The target is the lactose/cellobiose-specific IIB subunit of a PTS system from Erysipelotrichales.

Target sequence: MNILLVCGMGASTSIVVNAMKEHLTEEEQDWVIEARSSQDVKEIAGKYDLVLLAPQVRYQKEMVEEYCTPLGVRVMVLDSFAYGTCNGESIMKMVRGELHHG

Starting minibinder: GLSLDERIAKTLKEAVSKTPGLEIVDEDSDLDEYALMFFDIEKRVNGEIIPYRALAFLKEDKNGNFIGATFQVKTLEGLYKFKTLQEVIDFLKQ

Every structure and every verdict on binding here comes from computation, not from experiment.

## Round 1: position 36

We begin with L36N, which is predicted to be very harmful. The binder's L36, on its second strand, lies against target F81 and G84. With asparagine there, the binder has no reliable placement on the target. A polar amide is probably a poor partner for that phenyl ring.

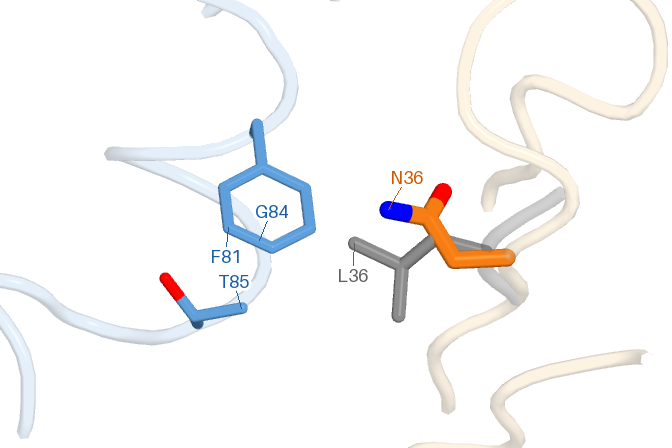
L36N, overlaid on the earlier pose near F81, G84 and T85, with the old side chain gray, the new one orange and target residues blue. Each close-up shows one of several predicted models, with close polar atoms joined by dashes; the description keeps to bonds found in a majority of the models.

## Round 2: position 34

With Y34Q, the modelled interaction gets much weaker. Binder Y34 reaches from a loop to the same target F81, and glutamine leaves the binding pose uncertain. The likely cost is the broad aromatic face.

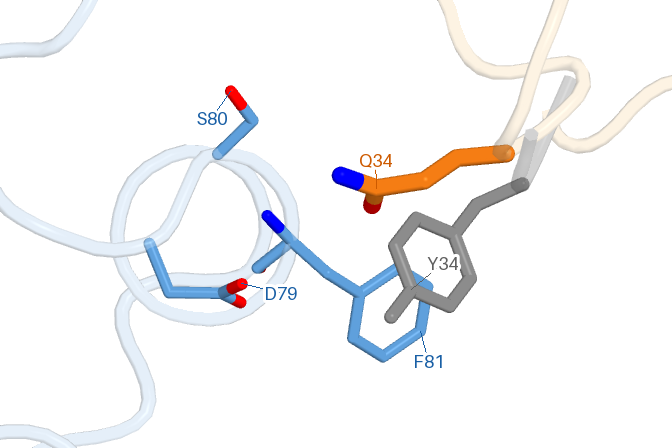
Y34Q, overlaid on the earlier pose beside target D79, S80 and F81.

## Round 3: positions 32, 53, 55 and 76

D32K+R53Y+L55Q+L76Y is predicted to be very harmful. In the baseline, our best design so far, R53 hydrogen-bonds to target Y83, including its backbone, and touches C86. Binder L55 rests on target T85, L76 covers target S14, I15 and N18, and D32 only grazes target S80. No dependable pose survives, and we cannot assign blame to one swap.

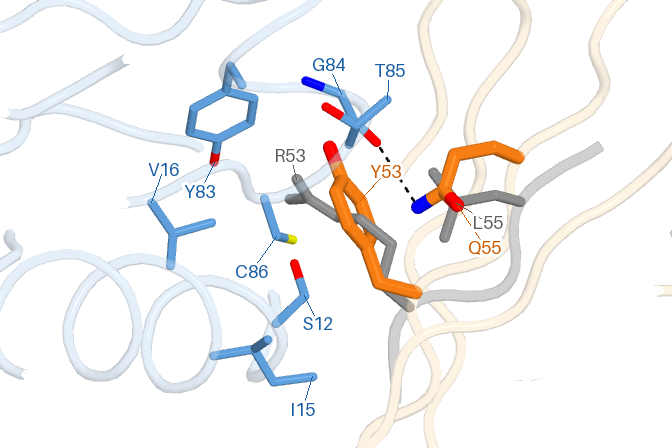
R53Y and L55Q amid target S12, I15, Y83, T85 and C86.

## Round 4: position 36

L36I is predicted to be helpful and becomes the baseline. Isoleucine gives up leucine's contact with target G84 but keeps F81, while binder D30 gains a hydrogen bond to target S80. Unlike asparagine, it stays hydrophobic, and its branching near the backbone may suit the strand.

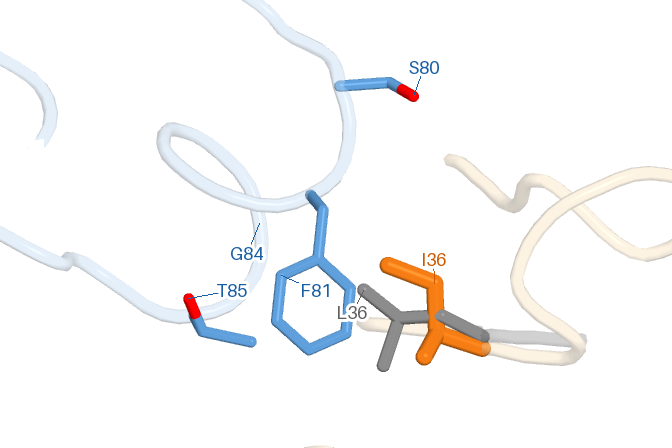
L36I with target S80, F81, G84 and T85.

## Round 5: position 34

Y34M makes the modelled interaction much weaker. In the new baseline, the tyrosine both touches target F81 and hydrogen-bonds to target D79. Methionine keeps only the F81 contact, and binder D30 loses its bond to target S80. Being hydrophobic is apparently not enough here.

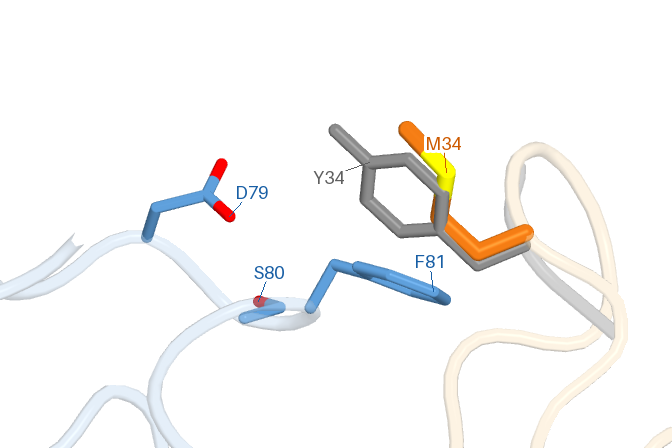
Y34M beside target D79, S80 and F81.

## Round 6: positions 26, 28, 42 and 55

For D26T+D28I+E42L+L55Y, the predicted harm is large. The baseline's D26 hydrogen-bonds to target Q56, D28 leans on that same glutamine, E42 brushes target A11 and S12, and L55 meets target T85. The variant has no trustworthy pose. Lost polar contact or tyrosine's bulk could be responsible, but these are not separated.

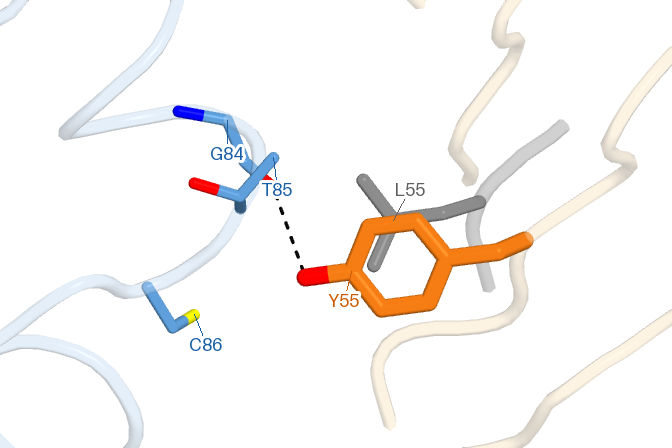
L55Y near target G84, T85 and C86.

## Round 7: position 34

Next is Y34R, and the modelled interaction weakens sharply. Arginine could in principle form a salt bridge with target D79, yet the binder finds no convincing position. A flexible, charged chain seems unable to replace the ring against target F81.

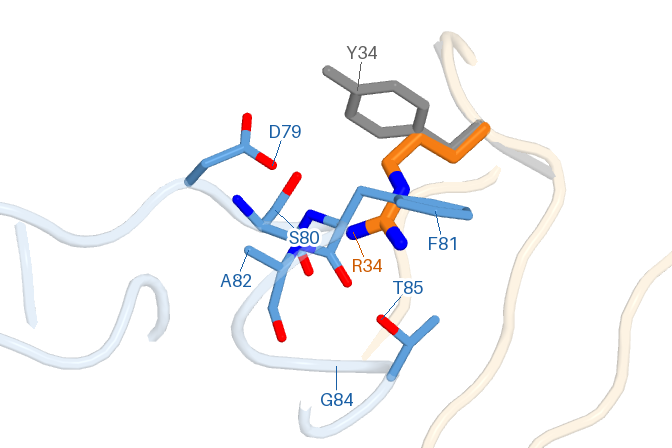
Y34R, overlaid on the earlier pose near target D79, S80, F81 and T85.

## Round 8: position 51

P51I is predicted to be harmful, though less severely than the earlier losses. At this spot on the binder's third strand, proline and isoleucine both touch target I15, so the contacts do not explain the drop.

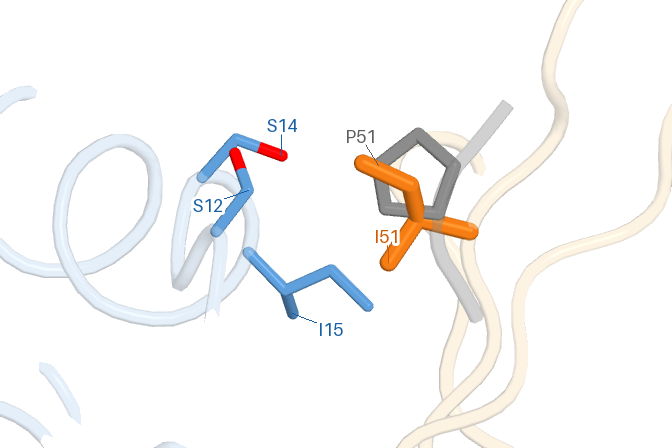
P51I next to target S12, S14 and I15.

## Round 9: positions 25 and 28

With V25T+D28H, the modelled interaction gets stronger, and we carry both swaps forward. On the binder's first strand, H28 touches target P55 as well as Q56, plausibly because a ring offers proline a flat surface. T25 only skims target M9 and G10. Elsewhere, binder D26 settles against target Q56, E42 meets target A11, and the I41 backbone hydrogen-bonds to target S12. The credit belongs to the pair.

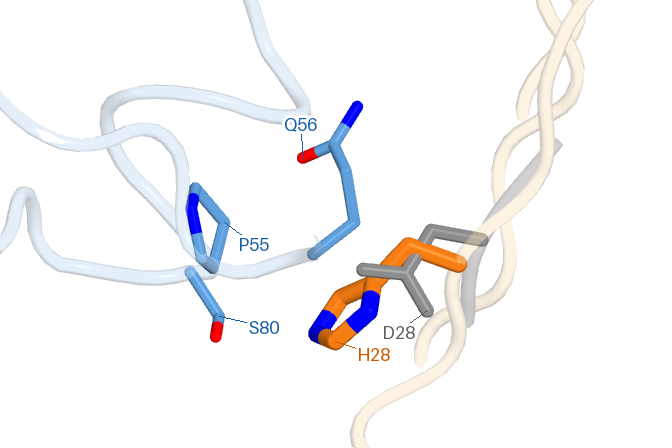
D28H with target P55, Q56 and S80.

## Round 10: positions 28, 34, 38 and 74

H28E+Y34F+F38L+K74R is predicted to do great harm. Binder E28 loses hold of target P55 and Q56. F34, lacking the hydroxyl, keeps target F81 but loses D79 and S80, while L38 keeps target G84 but loses Y83. The hydrogen bonds from binder D26 and D30 vanish too. New bonds, from R74 to the target's T85 backbone and from D40 to target S12, apparently cannot compensate.

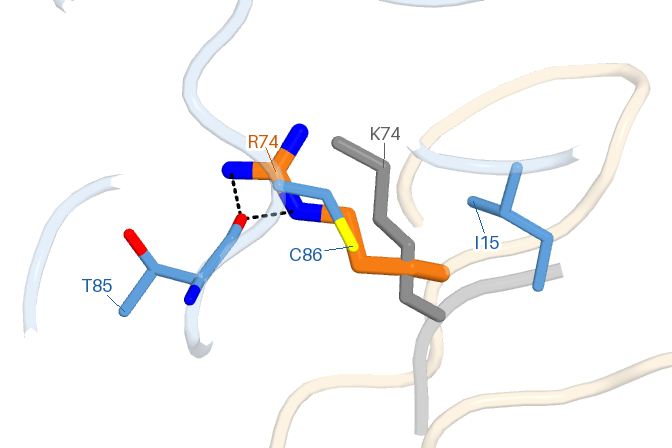
K74R near target I15, T85 and C86.

## Round 11: positions 17, 28, 51 and 74

S17P+H28F+P51A+K74R is predicted to be harmless, with no clear gain, so the baseline stays. Binder F28 adds target S80 to histidine's contacts, and A51 touches target A11, S12 and I15 just as proline does. R74 again bonds to the target's T85 backbone and also reaches I15. Binder position 17 stays off the interface. Small gains and losses could be cancelling.

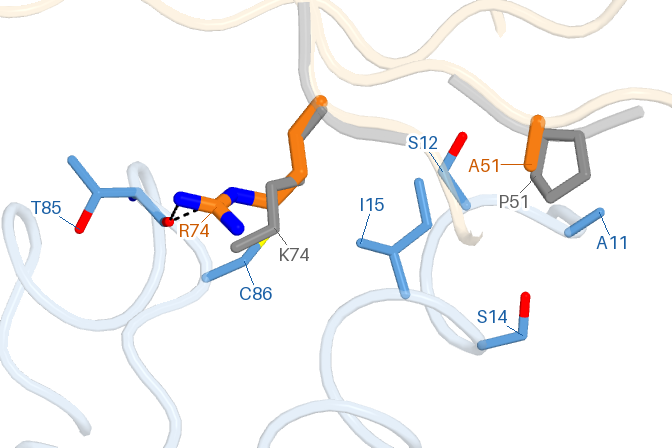
P51A and K74R with target A11, S12, I15, T85 and C86.

## Round 12: positions 42, 51, 53 and 75

Under E42A+P51V+R53Q+T75V, the modelled interaction becomes far weaker, with no reliable pose. The baseline's E42 hydrogen-bonds to the target's A11 backbone, which an alanine side chain cannot do, and glutamine may be too short to reproduce R53's bonds to target Y83. Binder P51 also sits in the interface, while T75 is marginal. The individual costs remain unknown.

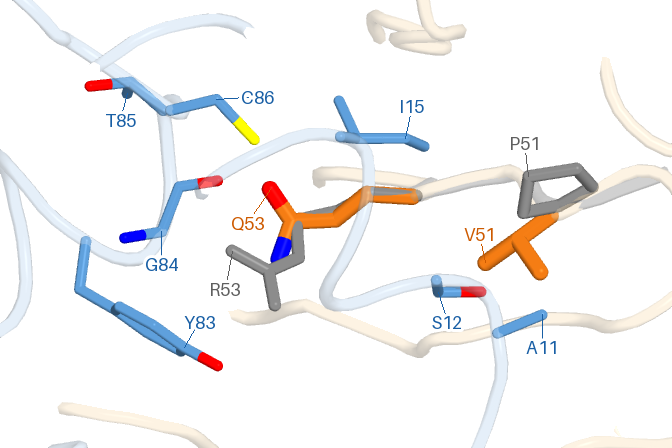
R53Q and P51V, overlaid on the earlier pose near target A11, S12, I15, Y83 and C86.

## Round 13: positions 28, 30, 36 and 40

H28N+D30A+I36T+D40N is predicted to be strongly harmful, and the pose again becomes uncertain. The binder gives up its ring at target P55, its hydrogen-bonding side chain at target S80, some hydrophobic surface at target F81 and its charge beside target S12. Any of these might matter.

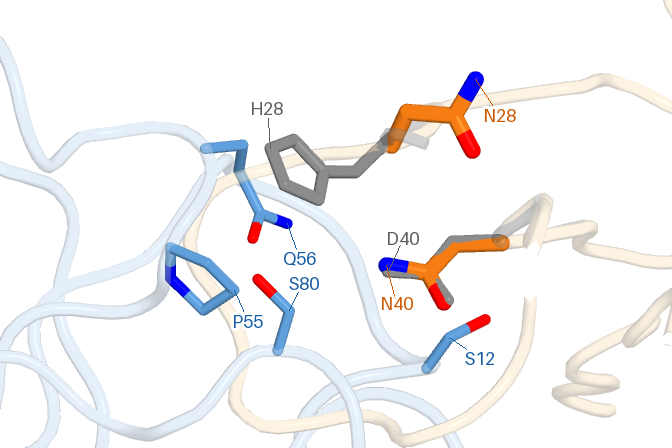
H28N and D40N, overlaid on the earlier pose near target S12, P55, Q56 and S80.

## Round 14: positions 34 and 42

Y34E+E42V leaves the modelled interaction much weaker, without a credible pose. Glutamate replaces the binder's ring with a negative charge near target D79, which may repel it. Valine cannot make E42's side-chain bond to the target's A11 backbone. Earlier rounds make position 34 a suspect, though not the only one.

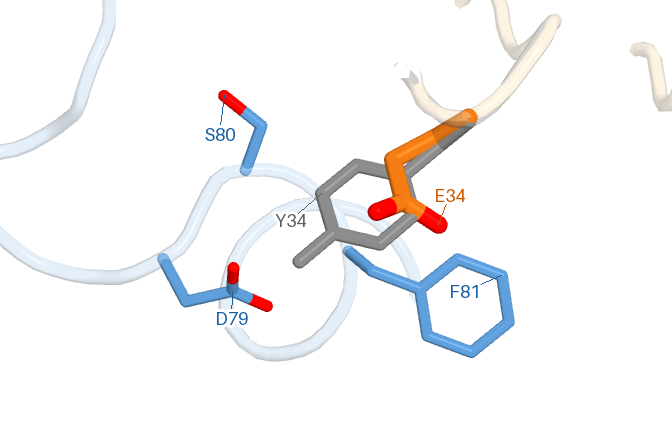
Y34E, overlaid on the earlier pose beside target D79, S80 and F81.

## Round 15: positions 51 and 53

The prediction for P51Y+R53V is very harmful. Binder V53 touches target S12 and C86 but loses arginine's hydrogen bonds to Y83, while Y51 trades target S12 for S14. Binder D40 gains bonds to the target backbone at A11 and S12, as E42 and I41 lose theirs to those residues. Both the missing arginine and crowding by tyrosine are plausible causes.

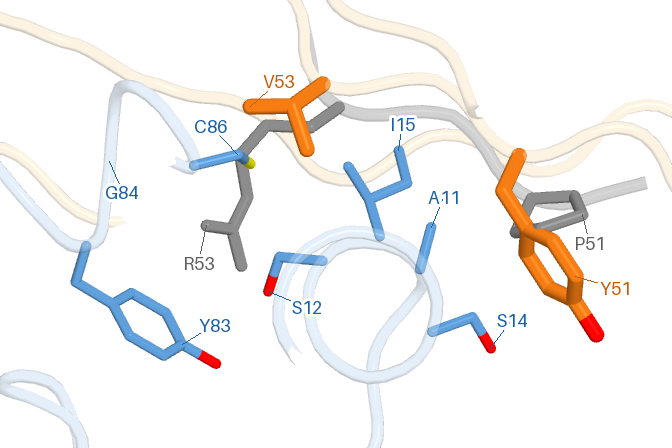
R53V and P51Y among target A11, S12, S14, I15, Y83 and C86.

## Round 16: positions 25, 34, 40 and 76

T25A+Y34W+D40E+L76M leaves the modelled interaction about the same, and we keep the baseline. Binder W34 holds target F81 without the D79 bond, suggesting that a large ring can suffice in this company. The longer E40 hydrogen-bonds to target S12 and Q56, possibly offsetting lost bonds from the binder backbone to S12. Binder M76 trades target S14 for N18, and A25 remains peripheral.

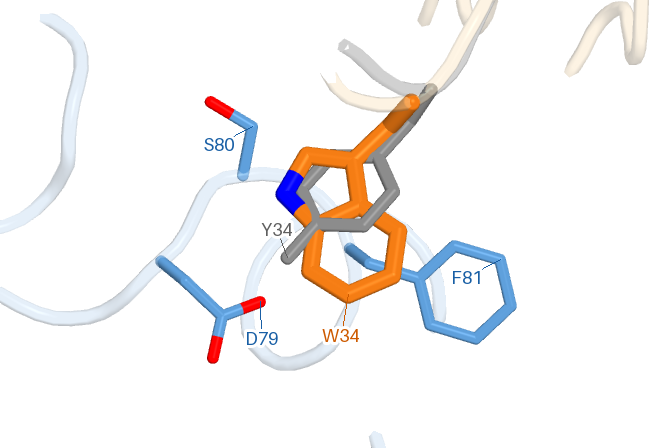
Y34W beside target D79, S80 and F81.

## Round 17: positions 28, 52, 75 and 79

H28F+Y52L+T75S+L79T is predicted to be helpful and becomes the baseline. Binder F28 spans target P55, Q56 and S80. L52 preserves a backbone hydrogen bond to target S12, S75 scarcely reaches target I15, and T79 makes no lasting contact. Binder R53 gains a bond to the target's G84 backbone, K74 meets target T85, and L76 reaches target N18. H28F also appears in neutral round 11, so we cannot credit it alone.

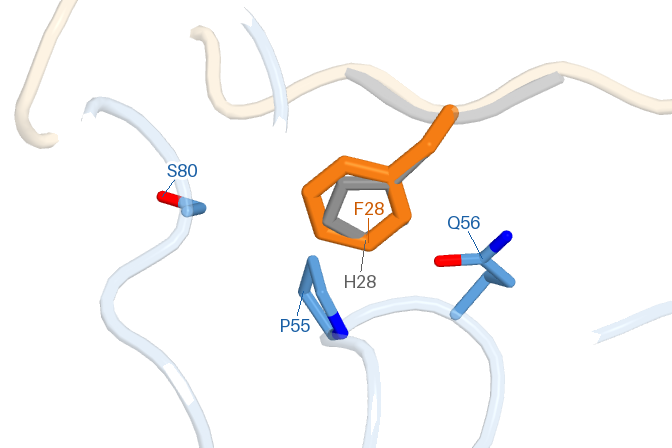
H28F with target P55, Q56 and S80.

## What this target wants

The round 17 design is the best overall. It carries V25T+D28F+L36I+Y52L+T75S+L79T relative to the start, with a confidently modelled interface and much stronger predicted binding.

Final sequence: GLSLDERIAKTLKEAVSKTPGLEITDEFSDLDEYAIMFFDIEKRVNGEIIPLRALAFLKEDKNGNFIGATFQVKSLEGTYKFKTLQEVIDFLKQ

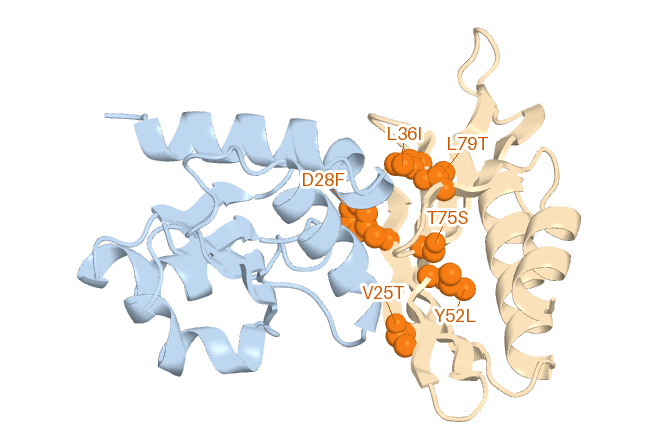
The final complex, with the target pale blue, the binder pale orange and side chains changed from the start as orange spheres.

The clearest lesson concerns target F81. There the predictions favor a hydrophobic residue at binder position 36, with isoleucine ahead of leucine, and a large aromatic at 34. Tyrosine also bonds to target D79, and tryptophan is tolerated in combination. Avoid asparagine at 36 and glutamine, methionine or arginine at 34.

The other preferences rest mostly on combined swaps. The predictions favor a ring at binder position 28 against target P55 and Q56, flanked by D26 and D30 bonding to target Q56 and S80. They favor keeping R53's long, hydrogen-bonding side chain at target Y83 and G84, with the nonpolar F38, L55 and F57 covering that same target stretch and K74 beside target T85 and C86.

Near target A11, S12 and I15, the favored binder has acidic residues at 40 and 42, backbone bonds from 41 and 52, and leucine or perhaps methionine at 76. Position 51 is best kept compact, as proline or possibly alanine, since isoleucine alone weakens predicted binding.